Student: A lone methionine sits among the isoleucines, glutamates and glutamines of a mostly helical site on our target, a DED domain-containing protein from Bacilli.

The target sequence is: MANLKRNMIELVTDVKEGELVTKKYLTPPFIPLTVVYTAIDLISEIEKENKASEKDLIDKLIDFVAKDLYKEQFSKDELINGLHAPDAIGVLQAQIMFIAQGQQSDETKKFLEKKN

The starting nanobody is: EVQLLESGGGLVQPGGSLRLSCAASGRSLSEFRTAWFRQAPGKERELVSEIKLLGDTKYADSVKGRFTISRDNSKNTLYLQMNSLKPEDTAVYYCNARQVLRLSNKEYWGQGTLVTVSS

The predicted pose of the binder on its target:
Amino acid sequence: MANLKRNMIELVTDVKEGELVTKKYLTPPFIPLTVVYTAIDLISEIEKENKASEKDLIDKLIDFVAKDLYKEQFSKDELINGLHAPDAIGVLQAQIMFIAQGQQSDETKKFLEKKN
Amino acid sequence: EVQLLESGGGLVQPGGSLRLSCAASGRSLSEFRTAWFRQAPGKERELVSEIKLLGDTKYADSVKGRFTISRDNSKNTLYLQMNSLKPEDTAVYYCNARQVLRLSNKEYWGQGTLVTVSS
């Protein structure tokens, strides 16, 4: 299987002299169905009318992205501290939607085009 | 940011069909709960149909069996196929995209497209 679908996330690792230092990560080249099942359960929970507290749901989303999706290429702390807060929830939701529906982010597409 | 642009509205006879399109730019529609709403003159805006994050669809009772919502992620476009149109379907139809977690509380609307069902 060549060219399996992957997604990318970019995390801020430092701020030097007013400039962002970032690192880009790709999802593993193979992602088992168990990860998809976990993603679907979490999305279903997020969509419930009487859902759990949003903090609890955001914590679960962070755990999913760091541990299940990116296989601890970065820690939860690196993820939490590496996302610009106004965009963070949208970025996390886009990552879980990649697994649930196979949709690569625009940033991933641009990154992979550059490597070619 | 997401920009939504509807098209496909117009004048149609009862029993006719129309297909509405909502082209999105900025972000993928797959990231959102996406929906069509409509507002007839003098009435409140009402949900017509939606696609949830996992692709499940919901329809207002008044349109079940006649309307079909769909989304083409490769074109980043939401559609509403409207068949067996009735005068009661006359309204401005709006495309809607909403993030589900309330802390983000981001919701986006198109400008609307007018559908008139008349002899």
């Amino acid at each position: 299987m060549a060219n399996l679908k992957r997604n990318m996330i970019e995390l801020v690792t430092d701020v030097k002299e007013g400039e962002l230092v970032t690192k880009k990560y790709l999802t593993p080249p193979f992602i088992p169905l168990t990860v998809v099942y976990t993603a679907i359960d979490l999305i279903s929970e997020i969509e419930k009318e009487n859902k759990a507290s949003e903090k609890d749901l955001i914590d679960k989303l962070i755990d999913f992205v760091a541990k299940d999706l990116y296989k601890e290429q970065f820690s939860k702390d690196e993820l939490i501290n590496g996302l610009h807060a106004p965009d963070a929830i949208g970025v996390l939701q886009a990552q879980i939607m990649f697994i649930a529906q196979g949709q690569q982010s625009d940033e991933t597409k641009k990154f992979l085009e550059k490597k070619n | 940011e997401v920009q939504l642009l509807e098209s496909g509205g117009g004048l149609v006879q009862p029993g006719g069909s129309l297909r509405l399109s909502c082209a999105a730019s900025g972000r993928s529609l797959s990231e959102f709960r996406t929906a069509w709403f409509r507002q007839a003159p003098g009435k409140e805006r009402e949900l017509v149909s939606e696609i949830k994050l996992l692709g499940d669809t919901k329809y207002a009772d008044s349109v079940k069996g006649r309307f079909t919502i769909s989304r083409d992620n490769s074109k980043n476009t939401l559609y509403l196929q409207m068949n067996s149109l009735k005068p009661e379907d006359t309204a401005v139809y709006y495309c809607n995209a909403r993030q589900v977690l309330r802390l983000s509380n981001k919701e986006y609307w198109g400008q609307g497209t007018l559908v008139t069902v008349s002899s």

How should I read the effect of each substitution?

Tutor: Every structure and outcome here is a computed estimate that only experiments could confirm. Each round modifies the best design so far.

Student: Where does the first round, E31I with L103R, belong: stronger binder, weaker binder or no change?

Tutor: Stronger binder, by prediction, so both carry forward. The starting design has no reliable placement on the target. Now I31 in the binder's CDR1 loop rests against target G90, Q93 and A94, while R103 in CDR3 lies against target E54 and makes a backbone hydrogen bond to it. A nonpolar side chain plausibly suits the glycine and alanine patch, and a positive one the glutamate, but their effects can't be separated.

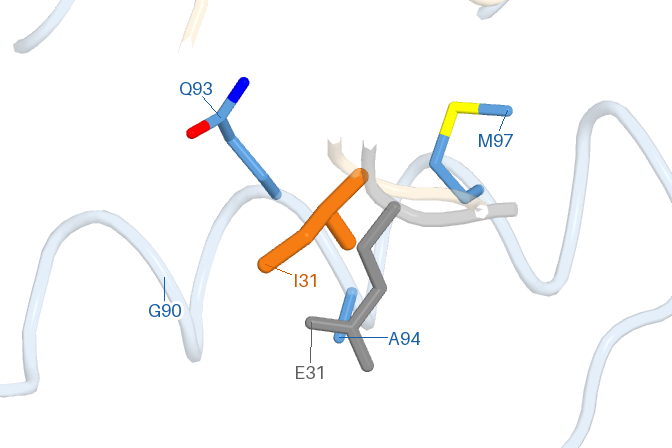
E31I is shown near target G90, Q93 and A94, with the old side chain gray, the new one orange and target residues blue. In every panel, a dashed line is a polar contact in that particular model; a bond that most other predictions lack is treated as absent in the text.

Student: Does L101V with R102I improve on the best design so far?

Tutor: No, predicted binding is on a par, so neither is kept. Binder position 101 still touches target I46 and I89, trading L57 for L61 and Q93. Binder position 102 exchanges a backbone hydrogen bond to target E54 for packing against E54 and I58. The trades may cancel.

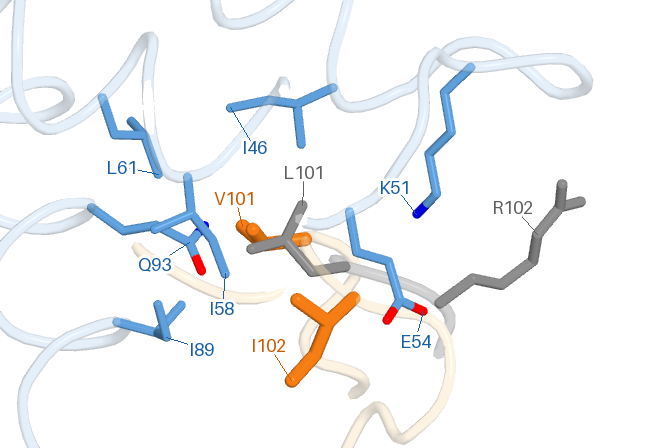
L101V and R102I are shown with target I46, E54, I58, L61 and I89.

Student: True or false: R27K with S104R costs some binding.

Tutor: False; modelled binding is retained, though the pair isn't adopted. K27 loses the salt bridge that binder R27 makes with target D87, suggesting that it is dispensable here. Neither serine nor arginine at binder position 104 has a lasting contact.

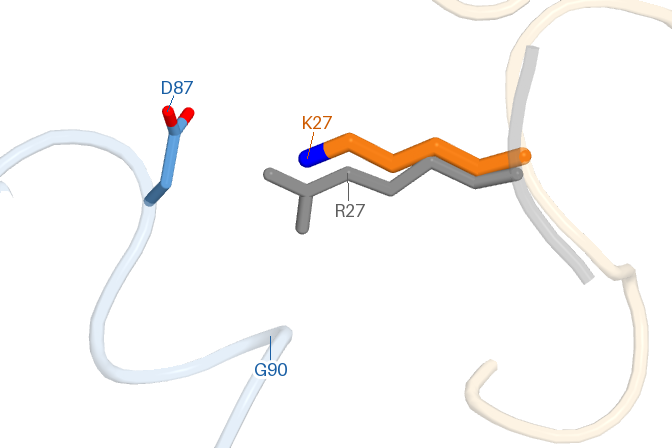
R27K is shown with target D87 and G90.

Student: Would you expect K52R, L101V and S104A to destabilise the complex?

Tutor: No, it is predicted to be stabilised, and all three stay. Binder V101 again trades target L57 for L61 and Q93, R52 in CDR2 leans on target E47 as the lysine does, and A104 has no steady partner. Elsewhere, binder I31 gains a backbone hydrogen bond to target Q93 and binder R33 a salt bridge with target E47, while binder L53 leaves target M97. The benefit may come from this broader resettling, with no single substitution clearly responsible.

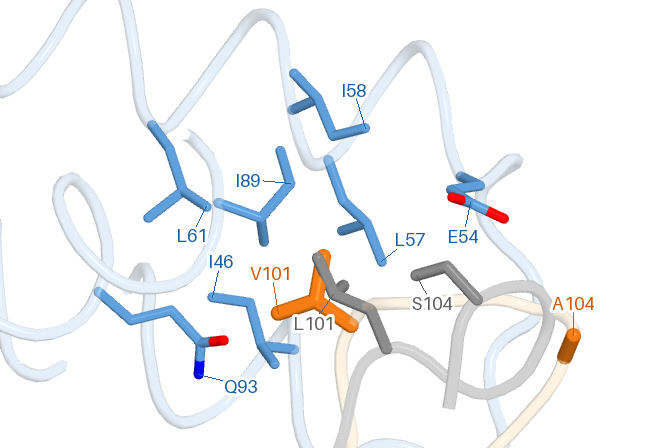
L101V and S104A are shown with target I46, L57, L61, I89 and Q93.

Student: If the S30P variant were built, would it beat the best design so far?

Tutor: Probably not; it is predicted to fall short, so serine stays. Binder S30 only grazes target M97 and Q103, and proline grazes M97. Such faint contacts explain little, though proline might constrain the loop unfavorably.

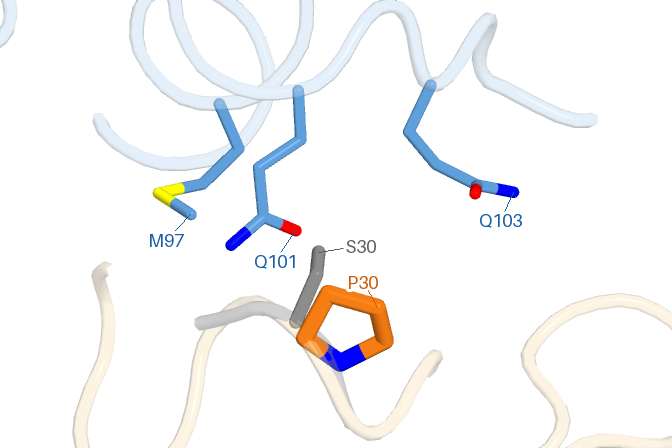
S30P is shown with target M97, Q101 and Q103.

Student: Which way does affinity move with G55Y and R102N?

Tutor: Sharply downward, by prediction, and the pair is dropped. Beforehand, binder G55 brushes target Q101, while binder R102 lies against target E54 and I89 and forms a salt bridge with E54. Afterward the nanobody can't be placed reliably. Lost charge or added bulk could each be responsible.

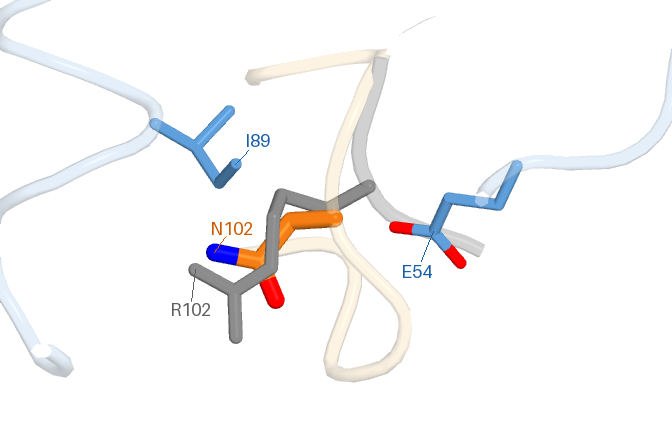
R102N is shown with target E54 and I89.

Student: How would you sort R27H with L53K: stronger, weaker or unchanged?

Tutor: Much weaker in the model, so neither stays. Binder R27 ordinarily touches target G90, and binder L53 sits against target I43 and E47, with backbone hydrogen bonds to E47 and Q101. The variant has no trustworthy bound structure. A charged lysine may suit the nonpolar I43 poorly, although the histidine could contribute.

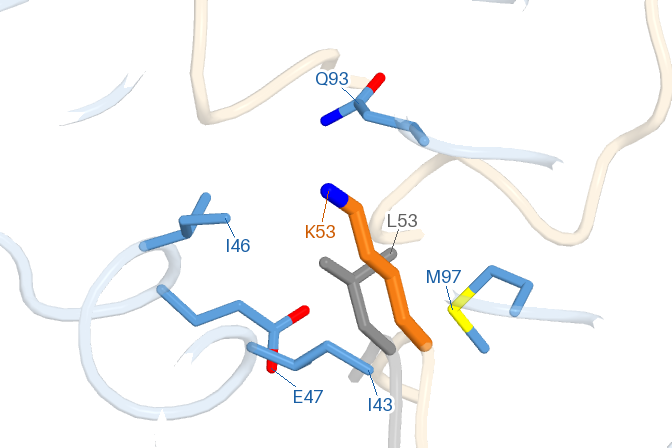
L53K is shown with target I43, I46 and E47.

Student: Is binding improved by S30R, V100L and R103S together?

Tutor: No, predicted binding declines steeply, and all are discarded. In the best design so far, binder S30 skims target M97 and Q103, binder V100 meets target I46, and binder R103 has packing and a backbone hydrogen bond with target E54. No dependable arrangement emerges for the variant, so crowding near I46 and losing positive charge near E54 are only possibilities.

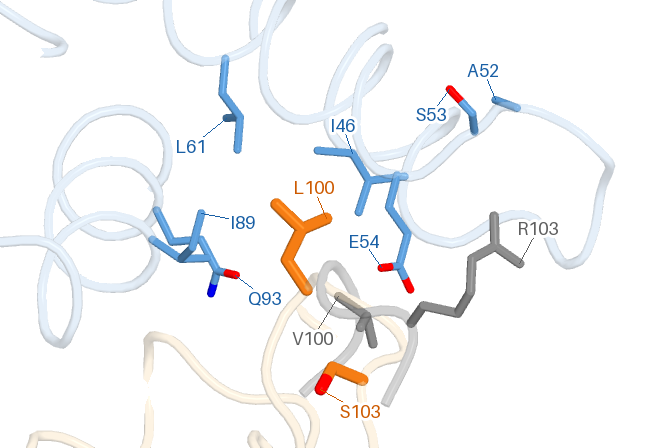
V100L and R103S are shown with target I46, A52, S53 and E54.

Student: True or false: R27K, S30G and I31Q give up some binding.

Tutor: True, the model loses binding, so none is kept. Binder K27 lacks arginine's contact with target G90, and binder G30 only brushes target M97. Binder Q31 keeps the backbone hydrogen bond to target Q93 but loses isoleucine's packing on Q93 and A94. Since R27K is tolerated in an earlier pairing, lost packing at 31 or a floppier loop seems the likelier cause.

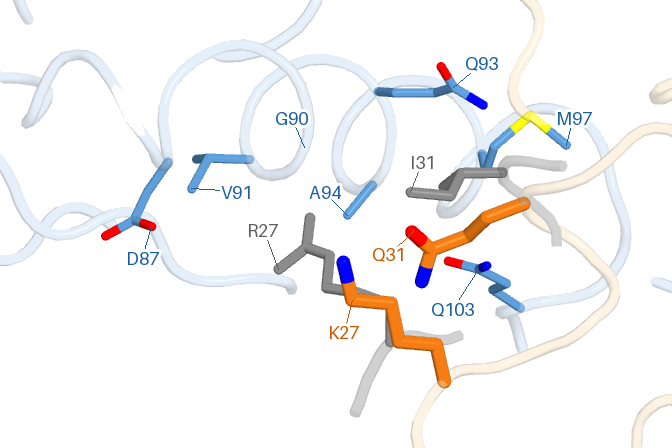
I31Q and R27K are shown with target D87, G90, Q93 and A94.

Student: Should R52L with L54V destabilise the complex?

Tutor: Yes, that is the prediction, and both are set aside. Binder position 52 still touches target E47. Binder V54 keeps target I43, adding S44 and a backbone hydrogen bond to E47. Binder R33 and R98 gain salt bridges with target E49, but binder R27 leaves target G90 and binder L53 leaves target I43. The new contacts apparently don't repay the losses.

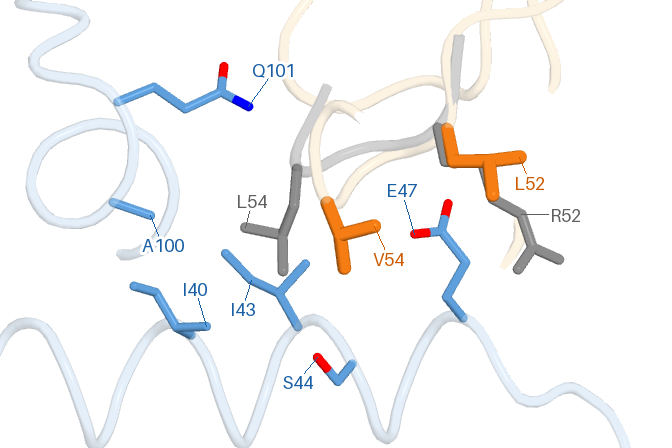
L54V and R52L are shown with target I43, S44 and E47.

Student: Would a nanobody built with L54I and R102E outdo the best design so far?

Tutor: Probably not; it is computed to fall far short and isn't retained. Binder L54's contact with target I43, and binder R102's with target E54 and I89, give way to an uncertain placement. Glutamate would put a negative charge where arginine pairs with E54, so repulsion is plausible, though L54I may share the blame.

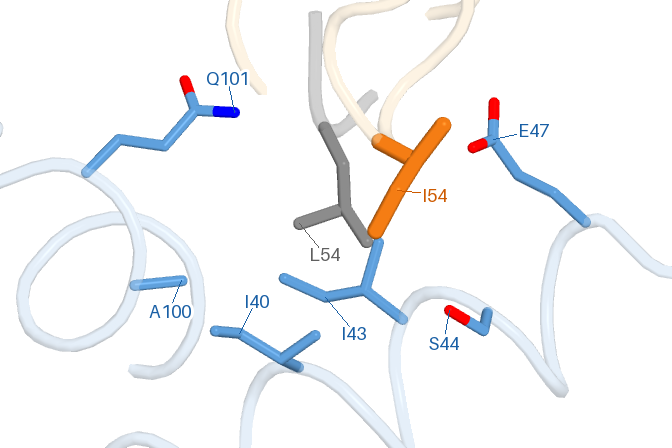
L54I is shown with target I40, I43, S44 and E47.

Student: In which direction does Q99N move affinity?

Tutor: Upward, in the prediction, and it carries forward. Binder Q99 hardly reaches target Q93, whereas N99 forms a hydrogen bond with it. This substitution stands alone, so it earns the credit. Asparagine carries the same amide on a shorter side chain, which probably aligns it better.

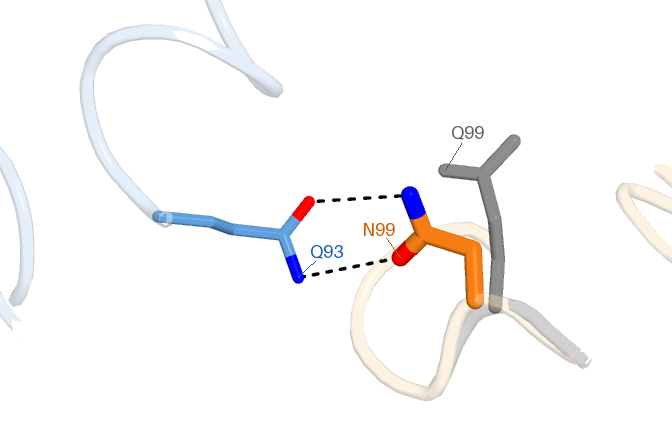
Q99N is shown with target Q93.

Student: Is R52K with R102N a stronger binder, a weaker one or no different?

Tutor: Weaker, as modelled, so both arginines stay. Binder K52 still meets target E47, and binder N102 still meets target I89, but the salt bridge to target E54 disappears. So do binder R33's salt bridge with E47 and binder R27's hydrogen bond to the backbone of target G90. Poorer charge pairing is a reasonable explanation.

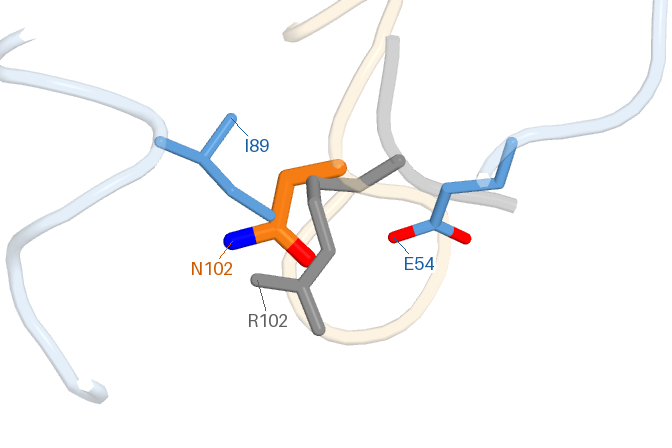
R102N is shown with target E54 and I89.

Student: Does the version with R27L and G55A bind better than the best design so far?

Tutor: No, computed binding declines, and the pair is dropped. Leucine loses binder R27's salt bridge with target D87, along with its packing and hydrogen bond at target G90. Binder position 55 still just brushes target Q101. Meanwhile target E47 loses its salt bridge with binder R33 and has the similarly negative binder D56 nearby. Either loop could account for the decline.

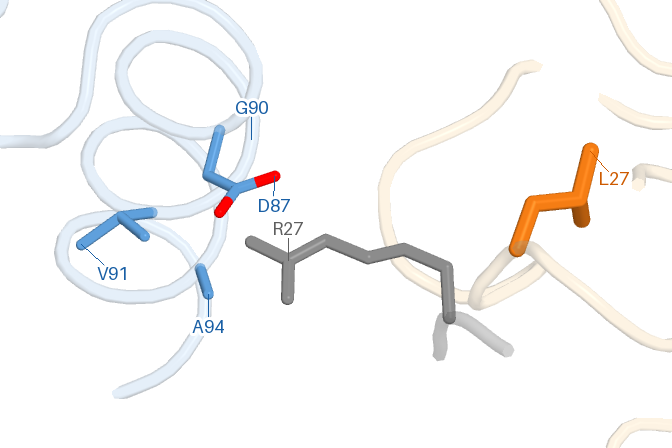
R27L is shown with target D87, G90 and V91.

Student: True or false: L54A with V101F sacrifices binding.

Tutor: True, a loss is predicted, so neither is adopted. Binder A54 gives up target I43 for a backbone hydrogen bond to E47. Binder F101 keeps valine's partners and adds target E54, L57 and I58, and binder A104 reaches target I89. However, binder R102's salt bridge to E54 gives way to a backbone hydrogen bond, and binder R52 and L53 lose their packing on E47 and I43, respectively. The large ring may displace its neighbors, or alanine may be too small.

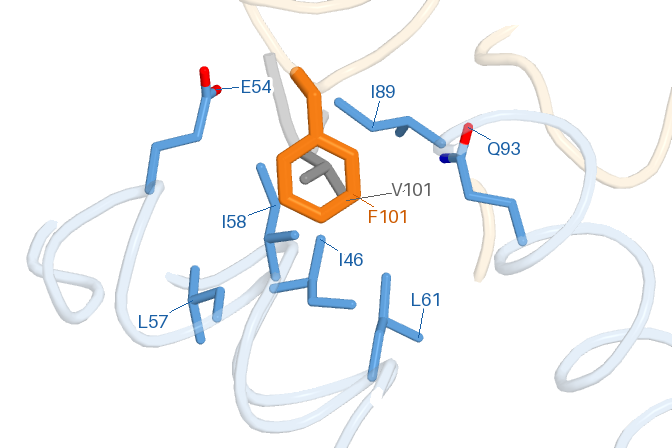
V101F is shown with target I46, E54, L57, I58 and I89.

Student: Do you expect V100P with K106G to make the complex less stable?

Tutor: No, it is expected to be more stable, and both are kept. Binder P100 retains valine's contact with target I46, adding E47 and a backbone hydrogen bond to K51. Binder R103 also gains a hydrogen bond to K51's backbone. That comes despite losing binder R27's hydrogen bond to target G90, I31's packing on target A94 and R33's salt bridge with target E47. Proline may hold CDR3 in a suitable shape. Binder position 106 has no steady contact either way, but glycine there could help the loop bend.

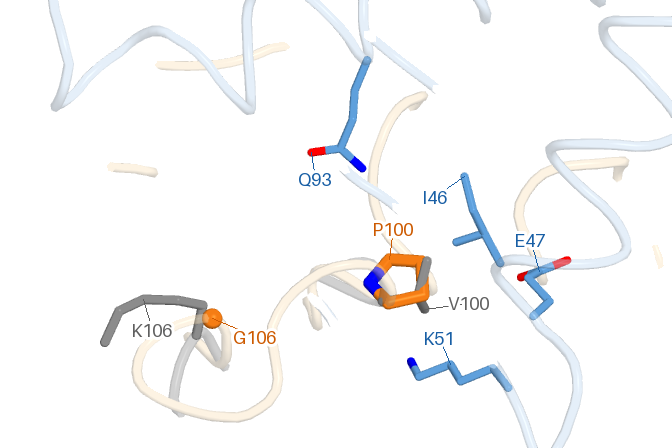
V100P and K106G are shown with target I46, E47 and K51.

Student: Supposing R52Y with L53I were made, would it beat the best design so far?

Tutor: Probably not; its predicted binding falls short, so it is set aside. Binder Y52 keeps target E47, and binder I53 keeps leucine's contacts while adding target M97 and a backbone hydrogen bond to Q101. Binder R103 loses its hydrogen bond to target K51, but the contacts don't clearly explain the decline.

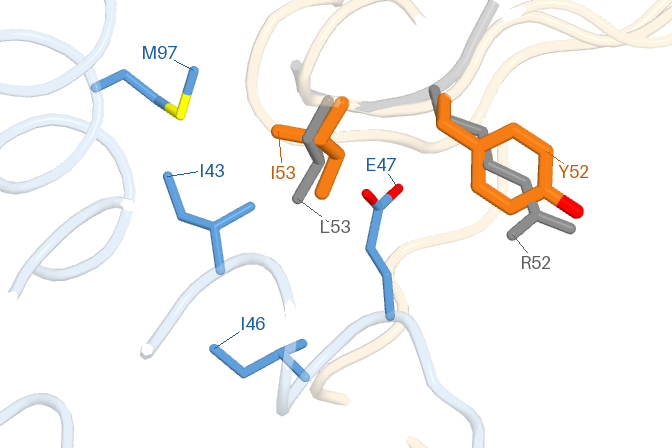
L53I and R52Y are shown with target I43, E47 and M97.

Student: Where does affinity go with R27N, R102W and R103W?

Tutor: Far downward, by prediction, and none stays. Binder N27 loses target G90, and binder W102 keeps target I89 but loses the E54 salt bridge. Binder W103 touches target K51 and E54, yet lacks arginine's hydrogen bonds to the backbone of target K51 and A52. Binder P100 also leaves target E47. Aromatic bulk seems a poor replacement for those polar interactions.

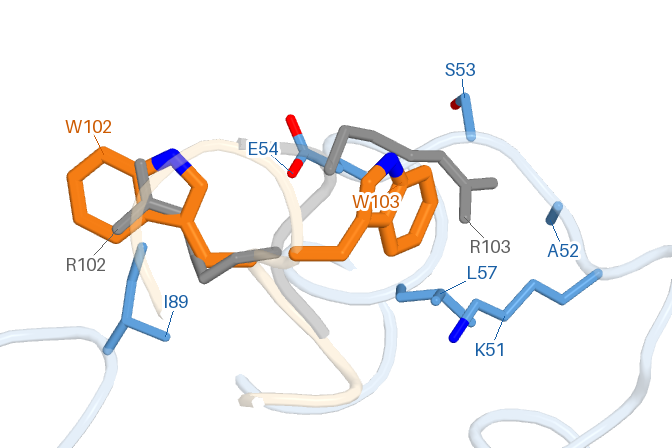
R103W and R102W are shown with target K51, A52, E54 and I89.

Student: Which design is best overall?

Tutor: The one carrying E31I, K52R, Q99N, V100P, L101V, L103R, S104A and K106G. It is predicted to bind far better than the start, with a confidently modelled interface.

Its sequence is: EVQLLESGGGLVQPGGSLRLSCAASGRSLSIFRTAWFRQAPGKERELVSEIRLLGDTKYADSVKGRFTISRDNSKNTLYLQMNSLKPEDTAVYYCNARNPVRRANGEYWGQGTLVTVSS

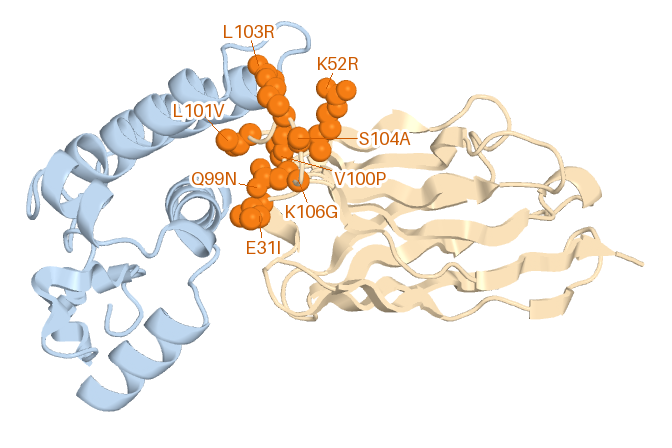
The whole final complex is shown with the target pale blue, the binder pale orange and side chains that differ from the start as orange spheres.

Student: What does this target want from a binder?

Tutor: The predictions favor a CDR3 with compact residues followed by arginines. Binder N99 offers a short amide to target Q93, the only gain traced to a single substitution. Binder P100 and V101 together cover the nonpolar target residues I46, L61 and I89. Binder R102 pairs with target E54, and binder R103 bonds to the backbone of target K51 and A52, even though K51's positive charge lies close to binder R103 and R98.

In the other loops, they favor nonpolar I31 against target Q93, leucines at 53 and 54 against target I43, and R52 beside target E47. Binder R27 touches target G90, though lysine is tolerated there in an early design.

They disfavor proline at binder position 30, and combinations that put lysine at 53, phenylalanine at 101, asparagine, glutamate or tryptophan at 102, or serine or tryptophan at 103. Those grouped results need caution, especially as isoleucine at 102 breaks even alongside L101V before the salt bridge appears. Extra contacts alone are a poor guide, since several variants gain them and still lose predicted binding.